The surface this antibody Fv covers on its target, a DUF6129 domain-containing protein from Betaproteobacteria, includes a short acidic helix, a proline-bearing loop, and a stretch of strands and loops rich in hydrophobic side chains. All structures and binding effects described here are computed, not measured.

Target sequence: MISNDILGAVAAMVSEQGAGEAVVSTMRVRWPNLRFTYCSDDDMPPRLGPALTGPGFNLYLIANGDHCLALTKDPDVAIGVVVAEVVED

Starting binder: VH: QVQLQESGPGLVKPSQTLSLTCTVSAYSITSGYTWNWIRQHPGKGLEWIGYISYRGRIRYNPSLKSRVTISRDTSKNQFSLKLSSVTAADTAVYYCARIAIWSDDESWGQGTTLTVSS VL: DIQMTQSPSSLSASVGDRVTITCRASQNIDFILAWYQQKPGKVPKPLIYSASRLHSGVPSRFSGSGSGTDFTLTISSLQPEDVATYFCHQLMSMPYTFGAGTKLELK

Co-folded model of the target and the binder:
């Protein structure tokens, strides 16, 4: 389960430190029971909307799927967050 | 079903510019995903060259960045690769691919062999 | 750059064997890894995305596992048509990089 409080805290960290592996590594220390990953927003499925939109990034939710981690829109089954960088022109 | 097809010259002389085009059918290159160029050297592994995203954003492998240009023609649903100043080291099979890391939507072209020879 | 190390570089197995191929990333790539099958003269065929998700049309004898730096492709019961070279590919950090491949042959 990923609460709005957790999403808000993650968003604040990305806003302050910038999207990248460095901020995601800090998140893993703060929430050791959650999964965090980083990628470009270019790699996200076009039909899946973000759970939270921020300046220069989007956040998406991860859940346990069949045999693997999968993207979800349901915060109740979510076990992690994708920090997706939106590169501005 | 999306289909990708490479086209290009097959043989290029050293110091010339390689130009390849990928024609995409059954999916608009502006609707999603990244549109990639990947090459495979004879008897060796695969090397990612770069992509143009559905939004038009371009990324290159830093090892090739000084010589590579990727572009698209959205009216023809095509994206293209130019590689300048080619040498024998650029001889490879060149693939175009729609890459999707979160779904089973990945699709590759058949590949086109480029030989750099004098 | 993230280096992808595959092992073994080649192996021989009999029809019906369980086959395991490994891929190790030099840095954490979470689960952002794909597996490909390539037969001689053919294009690489996507098998697995997101470390463990099967592509459509891929036989259920194929499975993938792992996260972080260590990943495994398993064929539960080898078939003659599975003779190929297998590659892993990380898609977390640019430049995206491939393993050198594992050549699988029949005994």

Binder residues carry H: or L: for the heavy or light chain and are numbered sequentially along each; residues without a prefix belong to the target. Each variant is compared with the reference, the best design so far.

Does H:Y27K/H:Y33F gain or lose affinity? Result: neither, by prediction. In CDR-H1, H:Tyr27 only grazes Pro46, and lysine finds no lasting partner. H:Tyr33 rests against Pro46, while phenylalanine merely brushes Asp42. Hydrogen bonds to Asp42 and Asp43 also lapse elsewhere, suggesting that these contacts contribute little. The reference stays.

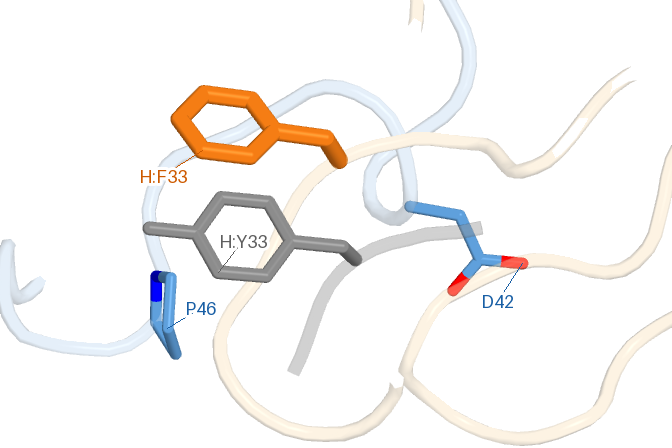
H:Y33F near Asp42 and Pro46, with the old side chain in gray, the new one in orange and target residues in blue. Each close-up shows one of several predicted models, with close polar atoms joined by dashes; only those that persist from model to model count as bonds in the text.

Weaker or stronger with H:Y54F/H:W102R? Result: weaker, in the model. H:Phe54 sits closer against Asp42 than the tyrosine does. In CDR-H3, arginine keeps the tryptophan's contacts with Met44, Leu71 and Val82 and trades Pro45 for Cys39. Placing a charge among these hydrophobic residues may be costly, despite a new salt bridge from H:Asp104 to Arg47, but the two changes cannot be separated.

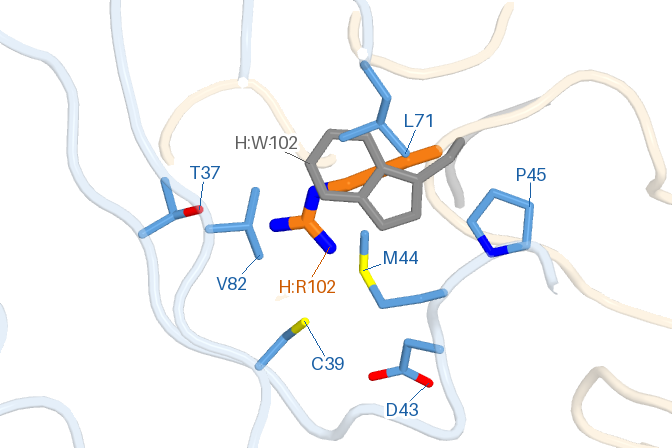
H:W102R beside Cys39, Met44, Pro45, Leu71 and Val82.

Would H:R55K bind any differently? Result: essentially no differently, as computed. Lysine preserves this CDR-H2 position's salt bridge with Asp41, so either positive side chain appears to serve. The reference keeps its arginine.

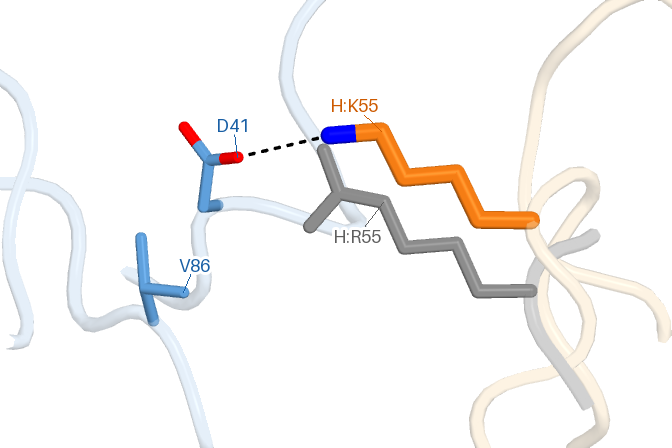
H:R55K near Asp41 and Val86.

Would H:Y51K/L:F31G hold the target more firmly? Result: about as firmly as before, the prediction says. H:Lys51 exchanges the tyrosine's hydrogen bond and packing with Asp42 for a salt bridge to Asp43. In CDR-L1, glycine gives up the phenylalanine's contacts with Thr37 and Leu69. A gain may be offsetting a loss, and neither change is kept.

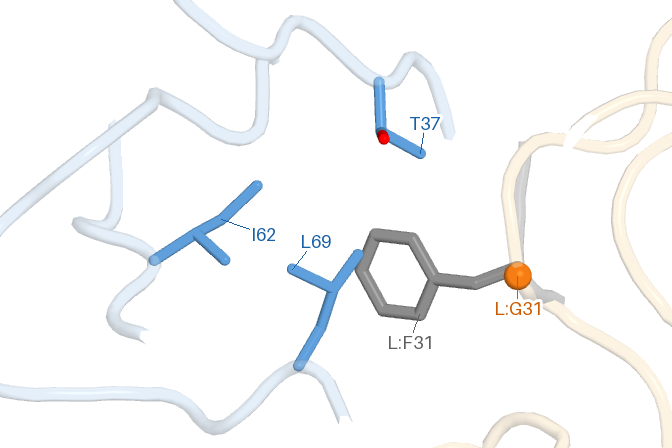
L:F31G beside Thr37, Ile62 and Leu69.

Does affinity rise or fall with L:S52V/L:R53N? Result: it is predicted to rise. In CDR-L2, L:Ser52 hardly reaches His67 and Cys68, whereas valine lies against Cys68 and Leu69. L:Asn53 retains the arginine's Cys68 contact, touches Leu69 and hydrogen-bonds to its backbone. A hydrophobic side chain beside a short amide seems to fit this loop well, and the pair enters the reference.

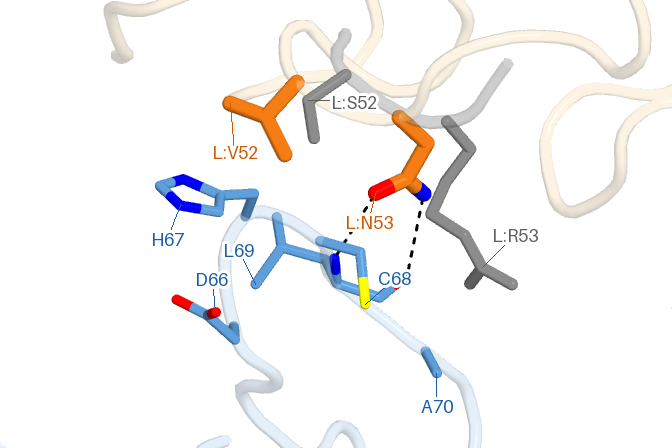
L:R53N and L:S52V along His67, Cys68 and Leu69.

Is H:R57N/L:D30S a weaker or stronger binder? Result: stronger, as modelled. H:Asn57 replaces a salt bridge to Asp42 with a hydrogen bond and lets go of Val87. L:Asp30 pairs with Arg28 but also sits near the like-charged Glu21. Serine sheds both interactions, keeps the hydrogen bond to Thr37 and adds one to the Phe36 backbone. Relief of repulsion may help, though credit belongs to the pair. Both changes are carried forward.

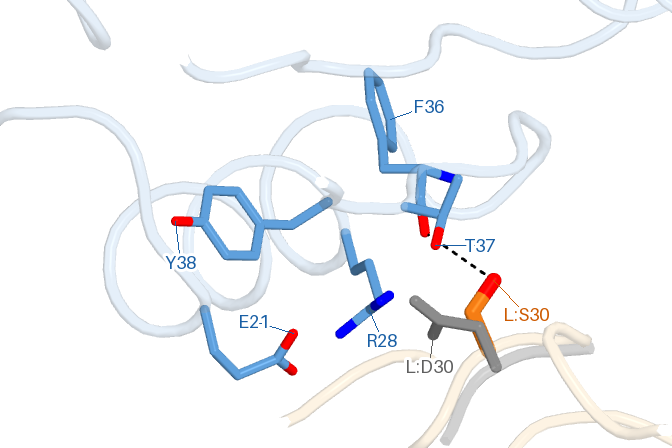
L:D30S among Glu21, Arg28, Phe36 and Thr37.

Would H:T34D/L:S30I alter binding? Result: yes, it is predicted to be much weaker. The model cannot place this variant with confidence, so its contacts are unknown. As chemical guesses, H:Asp34 brings negative charge toward Asp42 and Asp43, and isoleucine lacks the hydroxyl that L:Ser30 offers to Phe36 and Thr37.

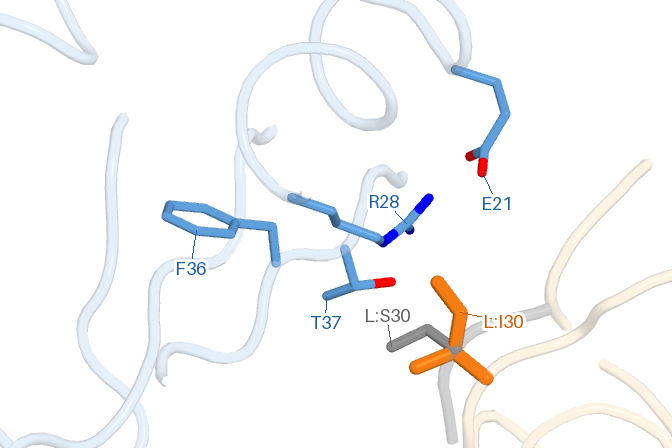
L:S30I with Glu21, Arg28, Phe36 and Thr37.

Would the grip be firmer with H:W102F/L:N28W? Result: no, the computed grip is far looser. H:Phe102 still meets Met44, Leu71 and Val82, but touches Cys39 in place of Thr37. L:Trp28 leans on Arg28, which the asparagine only skims, and L:Ser30 loses its bond to the Phe36 backbone. The smaller ring may fill its site less well, or the new tryptophan may disturb CDR-L1.

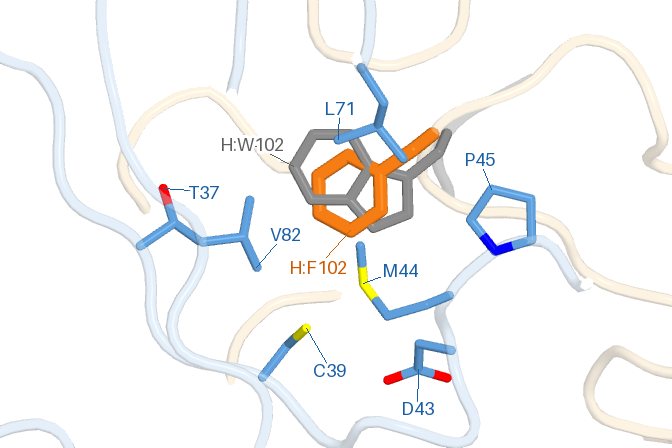
H:W102F beside Thr37, Cys39, Met44, Leu71 and Val82.

Does L:F31I/L:N53R lose or gain affinity? Result: it loses a great deal, by prediction. In the current reference, L:Phe31 spans Arg35, Thr37, Ile62 and Leu69; isoleucine reaches only Leu69. L:Arg53 drops the Leu69 backbone bond, and L:Val52 also slips off Leu69. Loosening both light-chain loops together probably explains the cost.

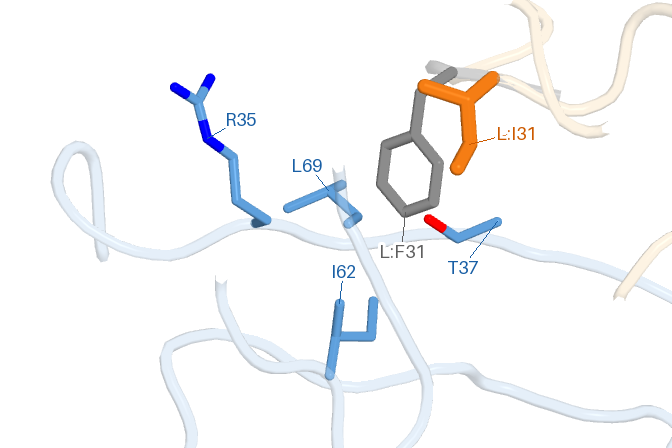
L:F31I beside Arg35, Thr37, Ile62 and Leu69.

Weaker or stronger with L:N53Y alone? Result: much weaker, in the model. Tyrosine keeps the Leu69 backbone bond and adds packing on His67 and Leu69, so its own contacts do not explain the drop. Its bulk may displace neighbors: L:Val52 leaves Cys68, and L:Ser30 loses its hydrogen bond to Thr37.

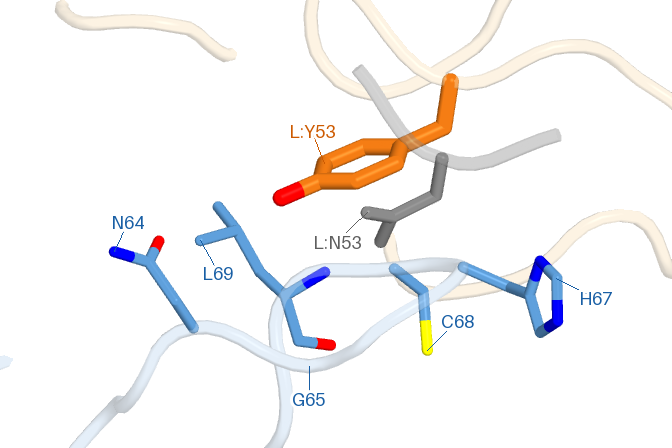
L:N53Y along His67, Cys68 and Leu69.

Would L:N53D bind differently from the reference? Result: yes, more weakly, as computed. Aspartate is close to asparagine in shape and keeps both the Cys68 contact and the Leu69 backbone bond, though L:Ser30 again loses its bond to Thr37. The likely drawback is a negative charge against a largely uncharged patch.

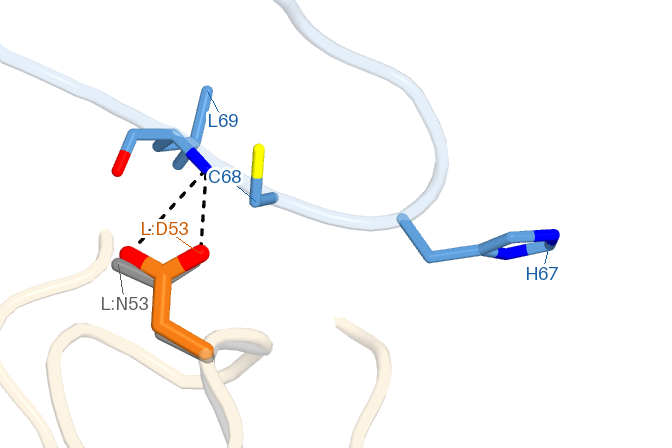
L:N53D next to His67, Cys68 and Leu69.

Would H:G32L/H:R55Y hold on more firmly? Result: no, far less firmly, the prediction says. Leucine covers Pro45 and Pro46, where glycine makes little contact. H:Tyr55 hydrogen-bonds to Asp42 but forfeits the arginine's salt bridges, which in this reference reach both Asp41 and Asp42. H:Ser53 and H:Tyr54 lose contacts with Asp42 too. The missing charge is a plausible cause, consistent with lysine being tolerated, although replacing glycine could also strain CDR-H1.

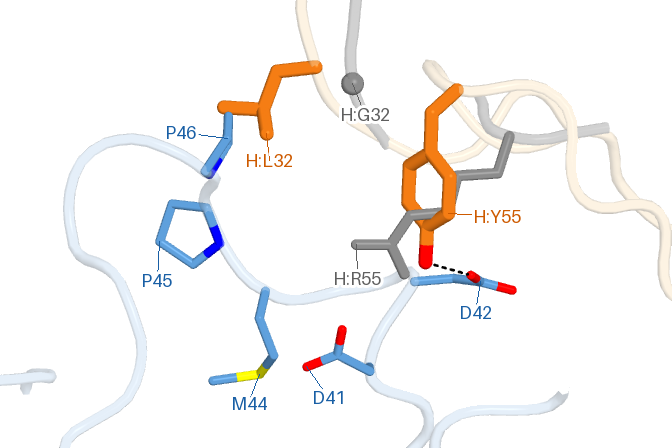
H:R55Y and H:G32L near Asp41, Asp42, Pro45 and Pro46.

Is affinity gained or lost with L:V52S/L:N53R? Result: lost, as modelled. This restores the starting CDR-L2, removing the valine's packing on Cys68 and Leu69 along with the asparagine's backbone bond. The pair's predicted benefit therefore persists alongside the later changes.

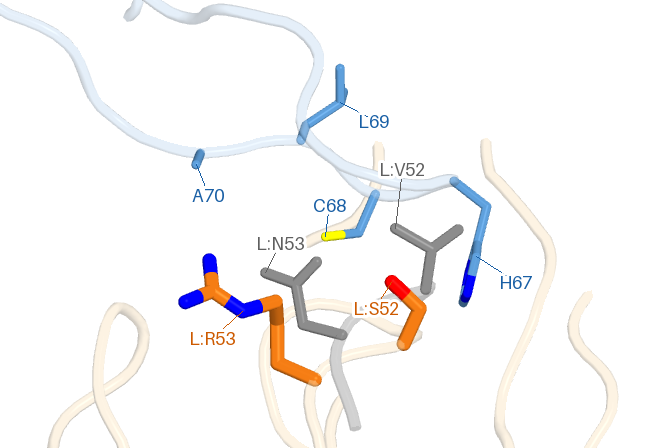
L:N53R and L:V52S along His67, Cys68 and Leu69.

Does L:S30D/L:N53I come out weaker or stronger? Result: far weaker, by prediction. L:Asp30 recovers the Arg28 salt bridge but gives up the bond to the Phe36 backbone. L:Ile53 touches Cys68 without bonding to Leu69, and L:Val52 loses Leu69 as well. The salt bridge seems a poor trade for these contacts, though neither change is isolated.

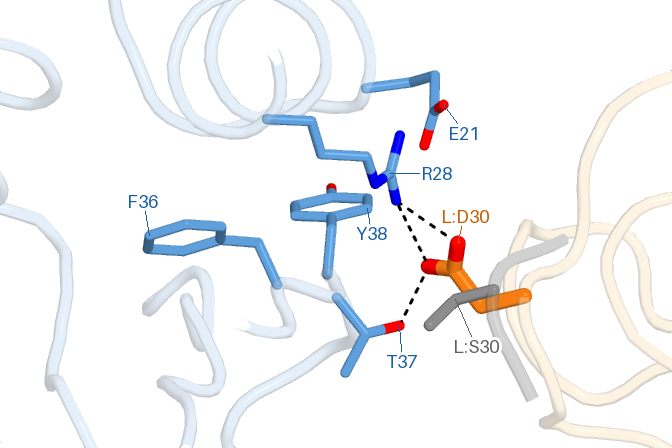
L:S30D with Glu21, Arg28, Phe36 and Thr37 around it.

Would L:F31W make any difference to binding? Result: yes, it is predicted to bind more strongly. Tryptophan keeps the phenylalanine's contacts with Arg35, Thr37, Ile62 and Leu69 and extends to Phe36, while L:Ser30 gains a hydrogen bond to Arg28. The broader ring probably covers this strand surface more fully. The variant becomes the reference.

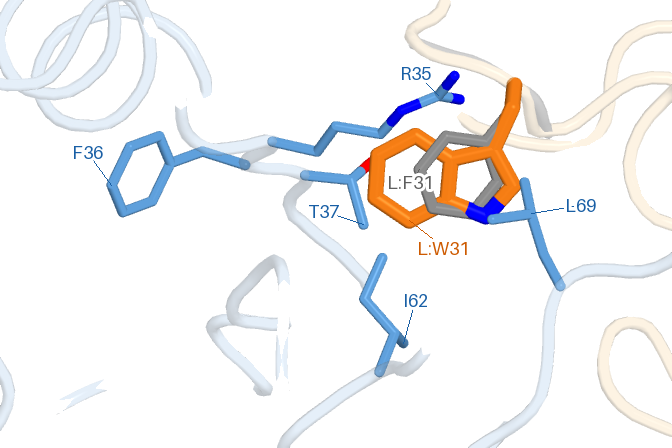
L:F31W beside Arg35, Phe36, Thr37, Ile62 and Leu69.

The best design overall combines H:R57N/L:D30S/L:F31W/L:S52V/L:R53N. It is predicted to bind far more strongly than the starting Fv, with a confidently modelled interface.

Final binder: VH: QVQLQESGPGLVKPSQTLSLTCTVSAYSITSGYTWNWIRQHPGKGLEWIGYISYRGNIRYNPSLKSRVTISRDTSKNQFSLKLSSVTAADTAVYYCARIAIWSDDESWGQGTTLTVSS VL: DIQMTQSPSSLSASVGDRVTITCRASQNISWILAWYQQKPGKVPKPLIYSAVNLHSGVPSRFSGSGSGTDFTLTISSLQPEDVATYFCHQLMSMPYTFGAGTKLELK

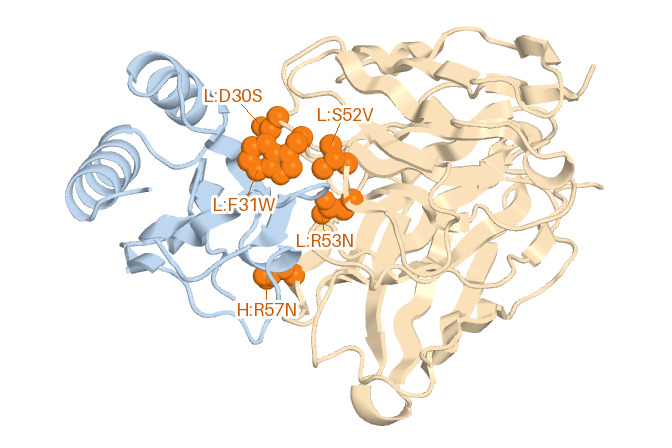
The final complex, with the target in pale blue, the binder in pale orange and side chains that differ from the start as orange spheres.

For this target, the predictions favor broad aromatic rings at two places: L:Trp31 over the strand surface from Arg35 to Thr37, plus Ile62 and Leu69, and H:Trp102 against Met44, Leu71 and Val82. The evidence for H:Trp102 is less direct, since it is only replaced alongside other changes. The acidic helix appears to suit a positive side chain at H:55, facing Asp41 and Asp42, supported by neutral hydrogen bonds from H:Ser53 and H:Asn57.

Where the target offers its backbone, the predictions favor small, neutral, polar residues: L:Ser30 at Phe36 and L:Asn53 at Leu69, with hydrophobic L:Val52 alongside. They argue most clearly against a bulky ring or a negative charge at L:53. More tentatively, avoid acidic side chains near Glu21 or the acidic helix, and avoid changes that add contacts of their own while costing their neighbors a hold on the target.